# Fitting a minibinder to a charged site on a HAD family hydrolase

A surface rich in charged and polar groups is a demanding place to bind. Water already satisfies those groups, so a binder that displaces it must supply hydrogen bonds and opposite charges at suitable distances. That is the problem at this largely loop-built site on a HAD family hydrolase from Xanthomonadales.

The target sequence, possibly one domain of the protein: MTSGLPAVRAPFRDPSAGLGAQPVGAPARALFLDRDGIINIDHGYVHRPESTELVPGIVELVASARDLGYLPIVVTNQAGIGRGLYSEDEFLAYTAWLHRYFRDAGAPLVATYYCPHHPVAGRGEYLVQCGCRKPAPGMFLRAISEYSLDARTSAMIGDKQSDIEAGRAAGVDNVLLAGSNDVKDISLAWLAGINGGSR

The starting design, a helical minibinder of 79 residues: QYPILSDAEKERLIDFLVPLMLAPGDTSGMSKMELYFKSQFNAAKAATGKPAREVIAALLARLENEDVYDLYQDALRRQ

This is the structural model for those sequences.
């Protein structure tokens, strides 16, 4: 049944994002982040800088994750593309702006993986039950392969059960279901706690 | 373009969905989103055996906010 399914989209990669404080000799690990609800407040189909309200504490969380040796990688369902509300090019231009904002704030994001499909509301080629739309793990699996990540020591923070399921299906065991009000206090403390149990 | 449903609106949506998900047979008049949700409901109900309200609440928690909003708009149109 996977023949004929669209490939997972190539991510936006931030060429200026360094790898941060990676432990020498340790496998690479990611902090996977949902975008809407975790990075930005979900005001609905956010795809322009003037519509963007960042979740309080997210810049600090990303900076701390980098200091702990995680690669911050965004994984996001973007069915606004498939619904025809904005194009992939518009989304990628917005994503470049968001990455630049985080880089300038000292908290570089490494990449953004996205799914433009919707199984019901998609238009044309976007109308498909794909392998990338969360809770399917395709975006995570592609990131794990491309960055040679150890999924078991990687982490995921999302605000929907589908985020948690997608991460777990890709082998990411350290998962946190968090609302936007939780990012500042709970998510940072959680990330520091799981780091202490690993080498 | 899609408001986040309040707790009261989510409960109202669950109230709308329970009889729709439990109706035997005839799916005439259901939107594409409602049919998609019903297929997920049938699978989850069979797998868990939990009460319909609980299954519906869990599925809504998995959906993106725009999908929940579509379902709510469909339910209002049935009024």
């Amino acid at each position: 049944m996977t023949s004929g399914l669209p490939a997972v989209r190539a991510p936006f990669r931030d060429p200026s994002a360094g790898l941060g404080a990676q432990p020498v000799g340790a496998p690479a690990r990611a902090l996977f982040l949902d975008r809407d609800g975790i990075i930005n407040i979900d005001h609905g189909y956010v795809h322009r800088p003037e519509s963007t309200e960042l979740v309080p504490g997210i810049v600090e969380l990303v900076a701390s994750a980098r200091d702990l040796g995680y690669l911050p990688i965004v994984v996001t369902n973007q069915a606004g593309i498939g619904r025809g509300l904005y194009s992939e090019d518009e989304f990628l231009a917005y994503t470049a702006w968001l990455h630049r904002y985080f880089r300038d704030a000292g908290a570089p994001l490494v990449a953004t993986y996205y799914c433009p499909h919707h199984p019901v509301a998609g238009r044309g080629e976007y109308l498909v039950q794909c392998g990338c739309r969360k809770p399917a793990p395709g975006m995570f699996l592609r990131a794990i392969s491309e960055y040679s990540l150890d999924a078991r020591t990687s982490a995921m923070i999302g605000d929907k059960q589908s985020d948690i399921e997608a991460g777990r299906a890709a082998g990411v065991d350290n998962v946190l279901l968090a609302g936007s009000n939780d990012v500042k206090d709970i998510s940072l403390a959680w990330l520091a706690g799981i780091n202490g149990g690993s080498r | 373009q899609y408001p986040i449903l309040s707790d009261a609106e989510k409960e109202r949506l669950i109230d709308f969905l329970v009889p729709l998900m439990l109706a035997p047979g005839d799916t005439s008049g259901m939107s594409k989103m409602e049919l998609y949700f019903k297929s997920q409901f049938n699978a989850a109900k069979a797998a868990t055996g939990k009460p319909a309200r609980e299954v519906i609440a869990a599925l809504l928690a998995r959906l993106e906010n725009e999908d929940v909003y579509d379902l709510y708009q469909d339910a209002l149109r049935r009024q």

All structures and effects on binding described here are computed, and however reasonable they look, none has been measured.

In the starting model, binder Y2 lies against target D42, G44 and Y45, and binder Y36 against target P119 and V120. Binder residues 61 to 70, running from helix 3 through a loop into helix 4, supply most of the polar contacts. Each variant is built on the best design so far, the incumbent, and compared with it. Edits always refer to the binder.

## The helix 3–helix 4 junction and its surroundings

What does I4->K/N65->F/E66->Y do to the starting design? The variant scores far below it. Originally, binder N65 hydrogen-bonds to target D42 and K160, E66 rests against target Y45, and I4 grazes target D42. The variant cannot be placed reliably, so its contacts are unknown. Phenylalanine's ring cannot replace asparagine's hydrogen bonds, a plausible cost, though the other edits may contribute.

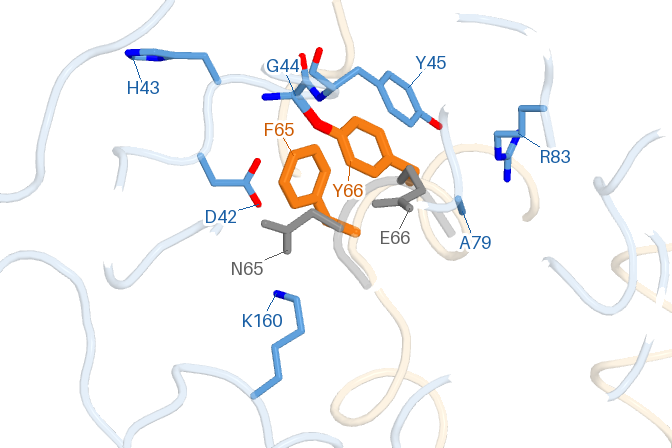
E66->Y and N65->F near target D42, Y45 and K160, with old side chains gray, new ones orange and target residues blue. These views use one predicted model apiece and draw its polar contacts as dashes; the text counts only contacts that most of the models share.

How does S39->A/A61->N, in helices 2 and 3, compare? The modelled interaction gets stronger, and this variant becomes the incumbent. Binder position 39 has no stable target contact either way, and position 61 keeps its backbone hydrogen bond to the backbone of target Q161. The contacts do not explain the gain, and neither edit can be credited alone.

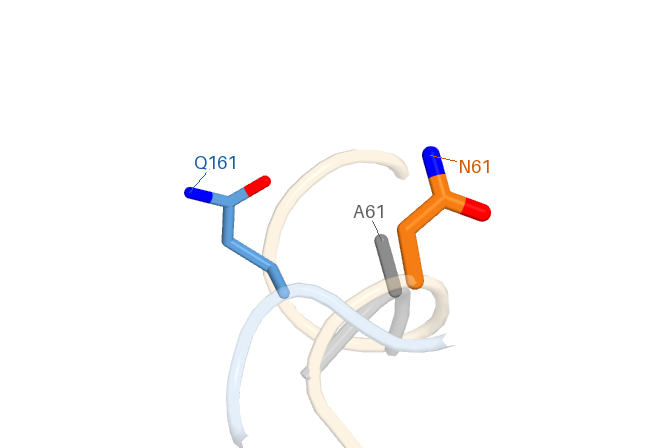
A61->N beside target Q161.

What follows from L60->W/L63->K/E66->I? The result is far below the incumbent, with no dependable binding geometry. Both binder leucines had only brushed target K160, while E66 lay against target Y45. A bulky indole and a new positive charge near that lysine could be unfavorable, but this is inference.

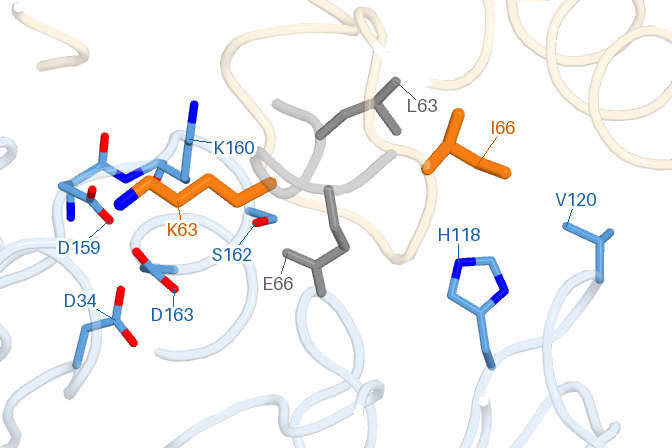
L63->K and E66->I, with the variant laid onto the earlier design's pose, near target H118, D159, K160 and D163.

Where does Y2->L/R62->K/D70->E land? It scores far below the incumbent. Binder K62 preserves the salt bridge to target E165, and E70 preserves the one to target R83. Binder L2, however, loses the tyrosine's hydrogen bond to target D42 and its packing on G44 and Y45. Binder E66 also ends up near the like charge of target D42. Losing the tyrosine is the most visible suspect, though it is not isolated.

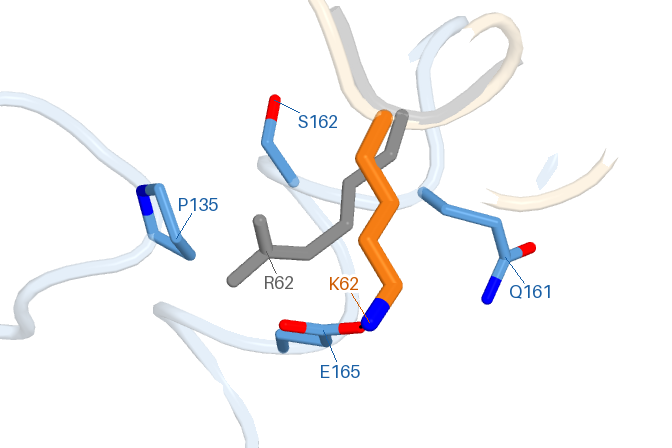
R62->K with target P135, Q161, S162 and E165.

What is the effect of I4->Y/K32->Q/E66->Q? The modelled interaction gets weaker. Binder Y4 packs against target D42 and hydrogen-bonds to its side chain and backbone, but binder Y2 loses its own bond to that aspartate. Binder Q32 still only skims target V120, and Q66 still lies on target Y45. The tyrosines may be competing for a partner, so a new contact need not be a net gain.

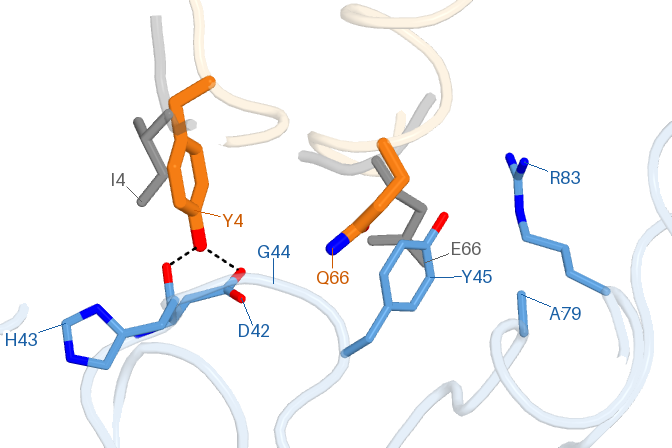
E66->Q and I4->Y near target D42, H43, G44, Y45 and R83.

How does A23->S/N42->D/N61->A fare? This variant falls far below the incumbent. Binder positions 23 and 42 have no lasting target contact before or after. Binder A61 loses the backbone bond to target Q161 and only grazes that residue and K160. Since alanine made this bond in the starting design, a shift in the binder's shape or placement seems likelier than a strict need for asparagine.

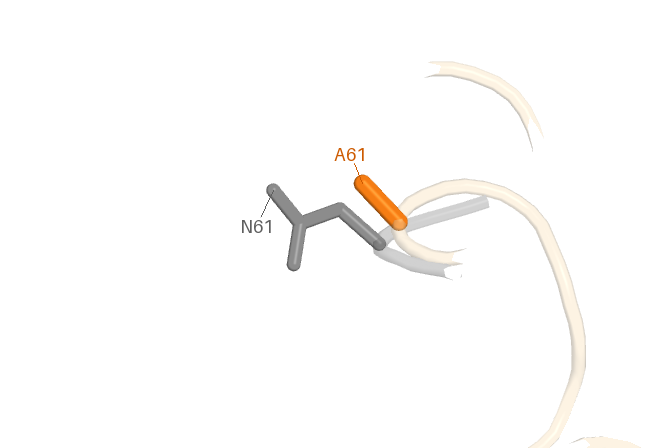
N61->A, with no target residue close enough to be drawn.

## The acidic stretch and the residues flanking it

What happens with E64->D alone, in the loop before helix 4? The variant scores about level with the incumbent, which stays. Binder E64 hydrogen-bonds to target N77 and packs against it, but sits near the negative charge of target D163. The shorter D64 keeps the hydrogen bond, avoids that like charge and forms a salt bridge with target R133. It also gives up the packing, which may offset the better charge pairing.

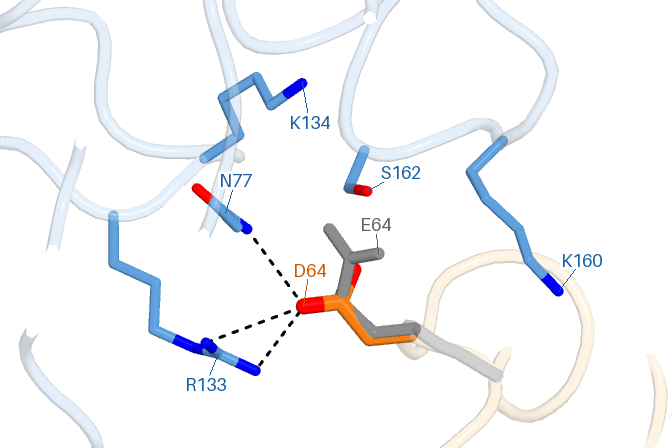
E64->D among target N77, R133, K134, K160 and S162.

What does Y2->Q/N65->H/D70->W bring? The modelled interaction gets much weaker. Binder Q2 no longer holds the target. H65 keeps a hydrogen bond to target D42 but merely packs against K160, and W70 trades the salt bridge with target R83 for a hydrogen bond to Y45. Binder P3 now touches target G44 and binder E64 pairs with target K160, yet this rearrangement apparently fails to repay the losses.

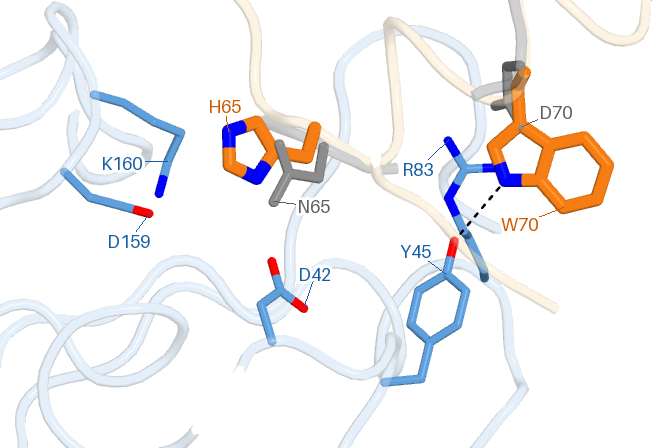
N65->H and D70->W with target D42, Y45, R83, D159 and K160.

How does Y2->N/D67->N compare? It scores far below the incumbent, and its position on the target is uncertain. In the incumbent, binder D67 on helix 4 forms salt bridges with target R83 and R133 and hydrogen-bonds to H118. Asparagine has nearly the same shape but lacks the charge that suits those arginines. The ring at binder position 2 disappears too, so either edit could be responsible.

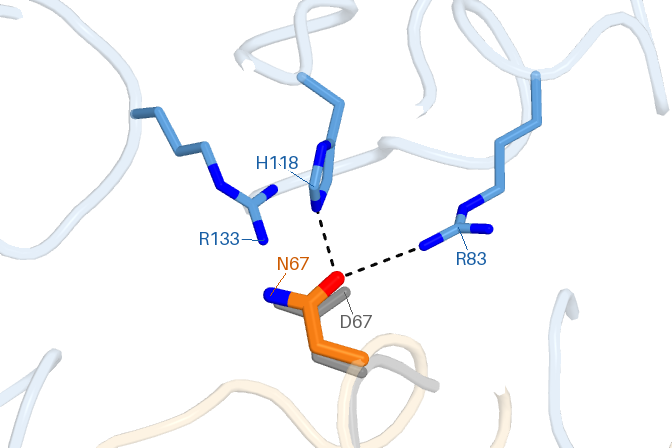
D67->N with target R83, H118 and R133.

What comes of L60->W/N61->R/D67->S? The variant ends up far below the incumbent, without a trustworthy pose. Serine at binder position 67 is short and neutral, and cannot form salt bridges with target R83 and R133. Meanwhile, large side chains arrive at positions 60 and 61, which lay beside target K160 and Q161. Lost charge and added bulk are both possible causes.

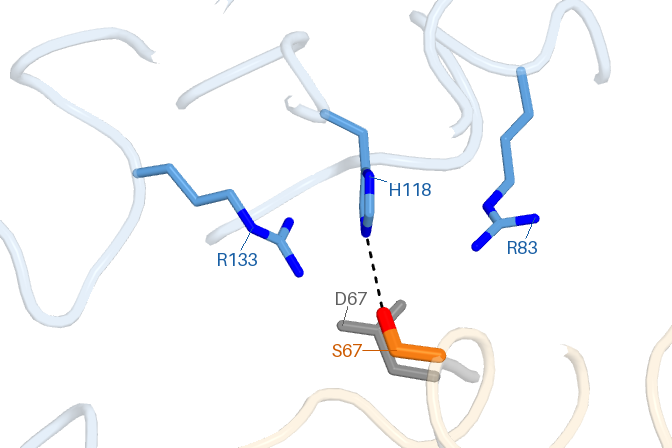
D67->S with target R83, H118 and R133.

And R62->A/E64->P, where helix 3 meets the loop? The modelled interaction is far weaker, with no convincing placement. Alanine removes the positive charge with which binder R62 paired with target E165. Proline lacks the carboxylate that binder E64 offered near target N77, and it restricts the backbone, which could distort the turn into helix 4.

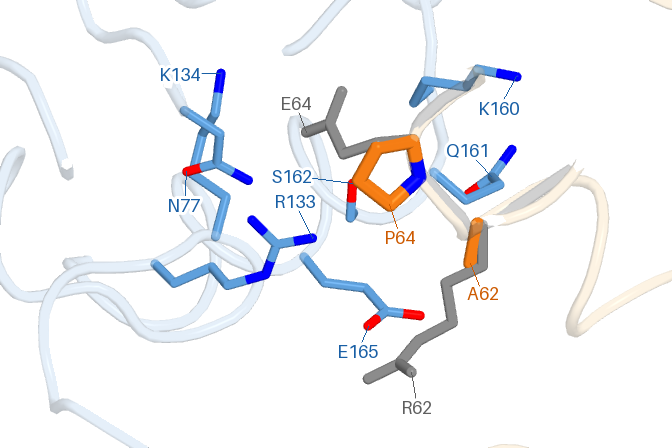
R62->A and E64->P near target N77, Q161, S162 and E165.

What does E64->D/E66->D/V68->I do? It scores above the incumbent and replaces it. Binder D64 again pairs with target R133. D66 keeps the packing on target Y45, adds a hydrogen bond to it, and both packs against and forms a salt bridge with target R83. Binder I68 just reaches target K160. Because E64->D alone changed little, the gain seems to need at least one of the other edits, and the well-placed carboxylate of D66 is the likelier contributor.

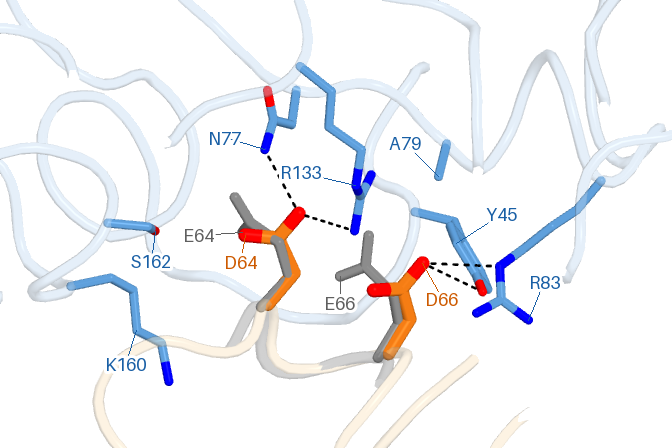
E64->D and E66->D with target Y45, N77, R83 and R133.

## The amino-terminal region and the polar core

How does R12->E/F16->M/N61->A fare? The modelled interaction weakens. Binder positions 12 and 16, in helix 1, make no persistent target contact, and this time A61 retains the backbone bond to target Q161. The contacts leave the decline unexplained, although an effect on the binder's own fold is possible.

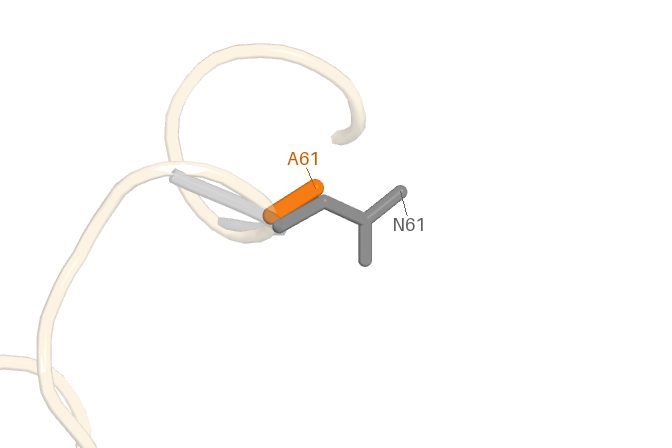
N61->A, shown without target residues because none is near enough.

What about P3->R alone, in the amino-terminal loop? This variant scores above the incumbent and takes its place. Neither proline nor arginine holds a steady contact with the target, but binder Q1 gains hydrogen bonds to the backbone of target H43 and G44. The benefit therefore looks indirect: removing proline's rigid ring may let the terminus settle against that target loop.

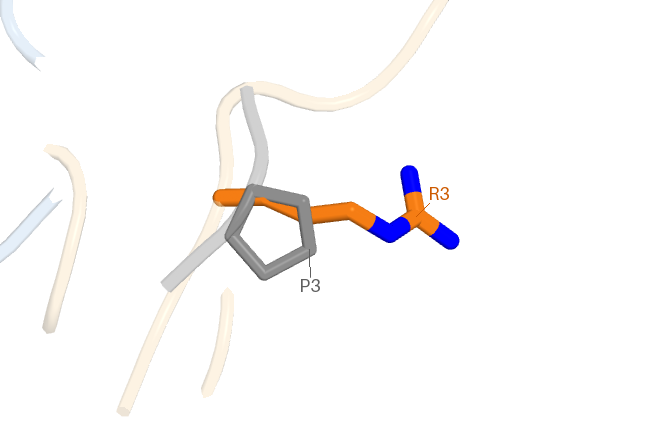
P3->R, with no target residue within drawing range.

Where does Y2->D/R62->Q/D67->L fall? It scores far below the incumbent, and no reliable complex emerges. Binder position 2 now carries a negative charge where tyrosine met target D42. Q62 lacks the charge to pair with target E165, and L67 offers only hydrocarbon where aspartate met target R83 and R133. Any of these mismatches could contribute.

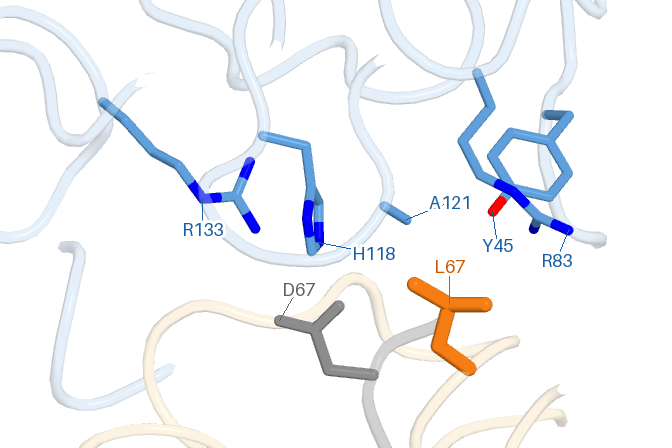
D67->L with target Y45, R83, H118, A121 and R133.

What is the result of L63->M/D64->E/D66->E? The modelled interaction gets weaker. Binder M63 keeps the backbone hydrogen bond that leucine now makes to target K160. The longer acids, though, lose their salt bridges: E64 leaves target R133 and nears D163, while E66 leaves target R83 and nears D42. The hydrogen bond to target Y45 goes, as do binder Q1's bonds to target H43 and G44. An extra methylene seems to carry each carboxylate toward a like charge, although the edits act together here.

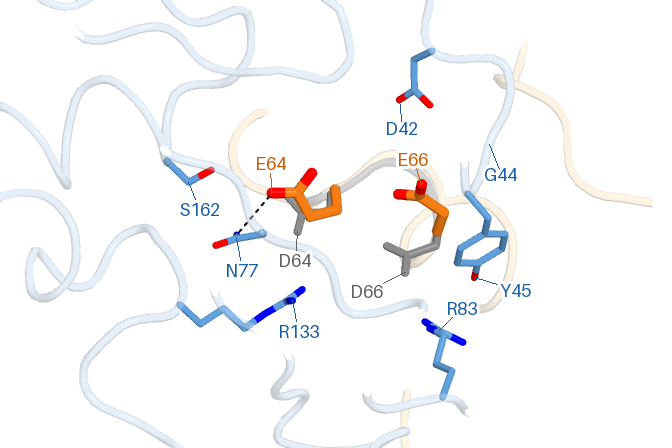
D66->E and D64->E with target D42, Y45, N77, R83 and R133.

What does D70->E do by itself, on helix 4? The modelled interaction is essentially unchanged, and the incumbent stays. Either acid forms a salt bridge with target R83, although binder D66 no longer packs against that arginine. Position 70 appears tolerant of length, which suggests that the drop with Y2->L/R62->K/D70->E came mainly from the other edits.

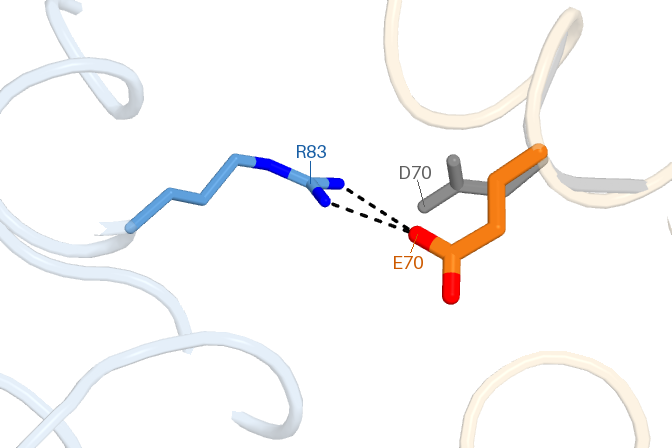
D70->E beside target R83.

## What the target asks of a binder

The best design carries S39->A/A61->N/E64->D/E66->D/V68->I/P3->R. It scores far above the starting design, and its interface is predicted with confidence.

Its sequence: QYRILSDAEKERLIDFLVPLMLAPGDTSGMSKMELYFKAQFNAAKAATGKPAREVIAALLNRLDNDDIYDLYQDALRRQ

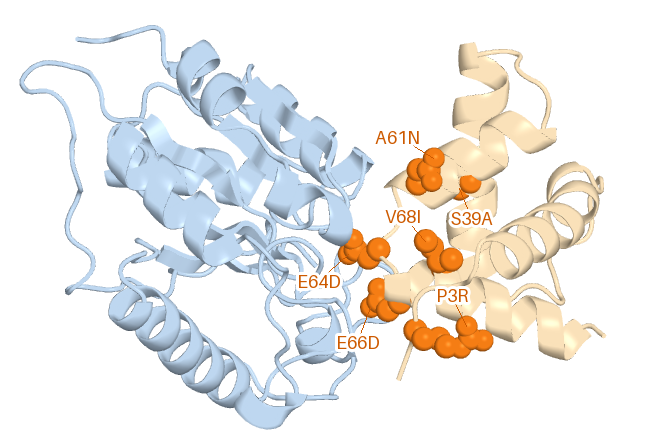
The whole final complex, with the target pale blue, the binder pale orange and side chains that differ from the start as orange spheres.

The predictions favor a cluster of binder carboxylates facing target R83 and R133. Aspartate is preferred for the pair at 64 and 66, where it reaches the arginines and avoids the target's acids. D67 spans both arginines and also engages target H118, while position 70 accepts either acid.

Around that cluster, the models favor N65 to link target D42 and K160, a positive side chain at 62 for target E165, and Y2 to combine ring packing with a hydrogen bond to target D42. Every variant replacing binder Y2, R62, N65 or D67 scores far lower, though always with other edits present. Binder M33 and Y36 pack against the target loop from H118 to V120, but their importance is untested.

Backbone fit appears to matter too. Binder positions 61 and 63 bond through their main chain to target Q161 and K160, and arginine in place of proline at 3 seems to help Q1 engage target H43 and G44. The predictions argue against neutralizing the salt-bridging residues, crowding the helix 3–helix 4 junction with bulky rings, or extending acids toward target D42 and D163.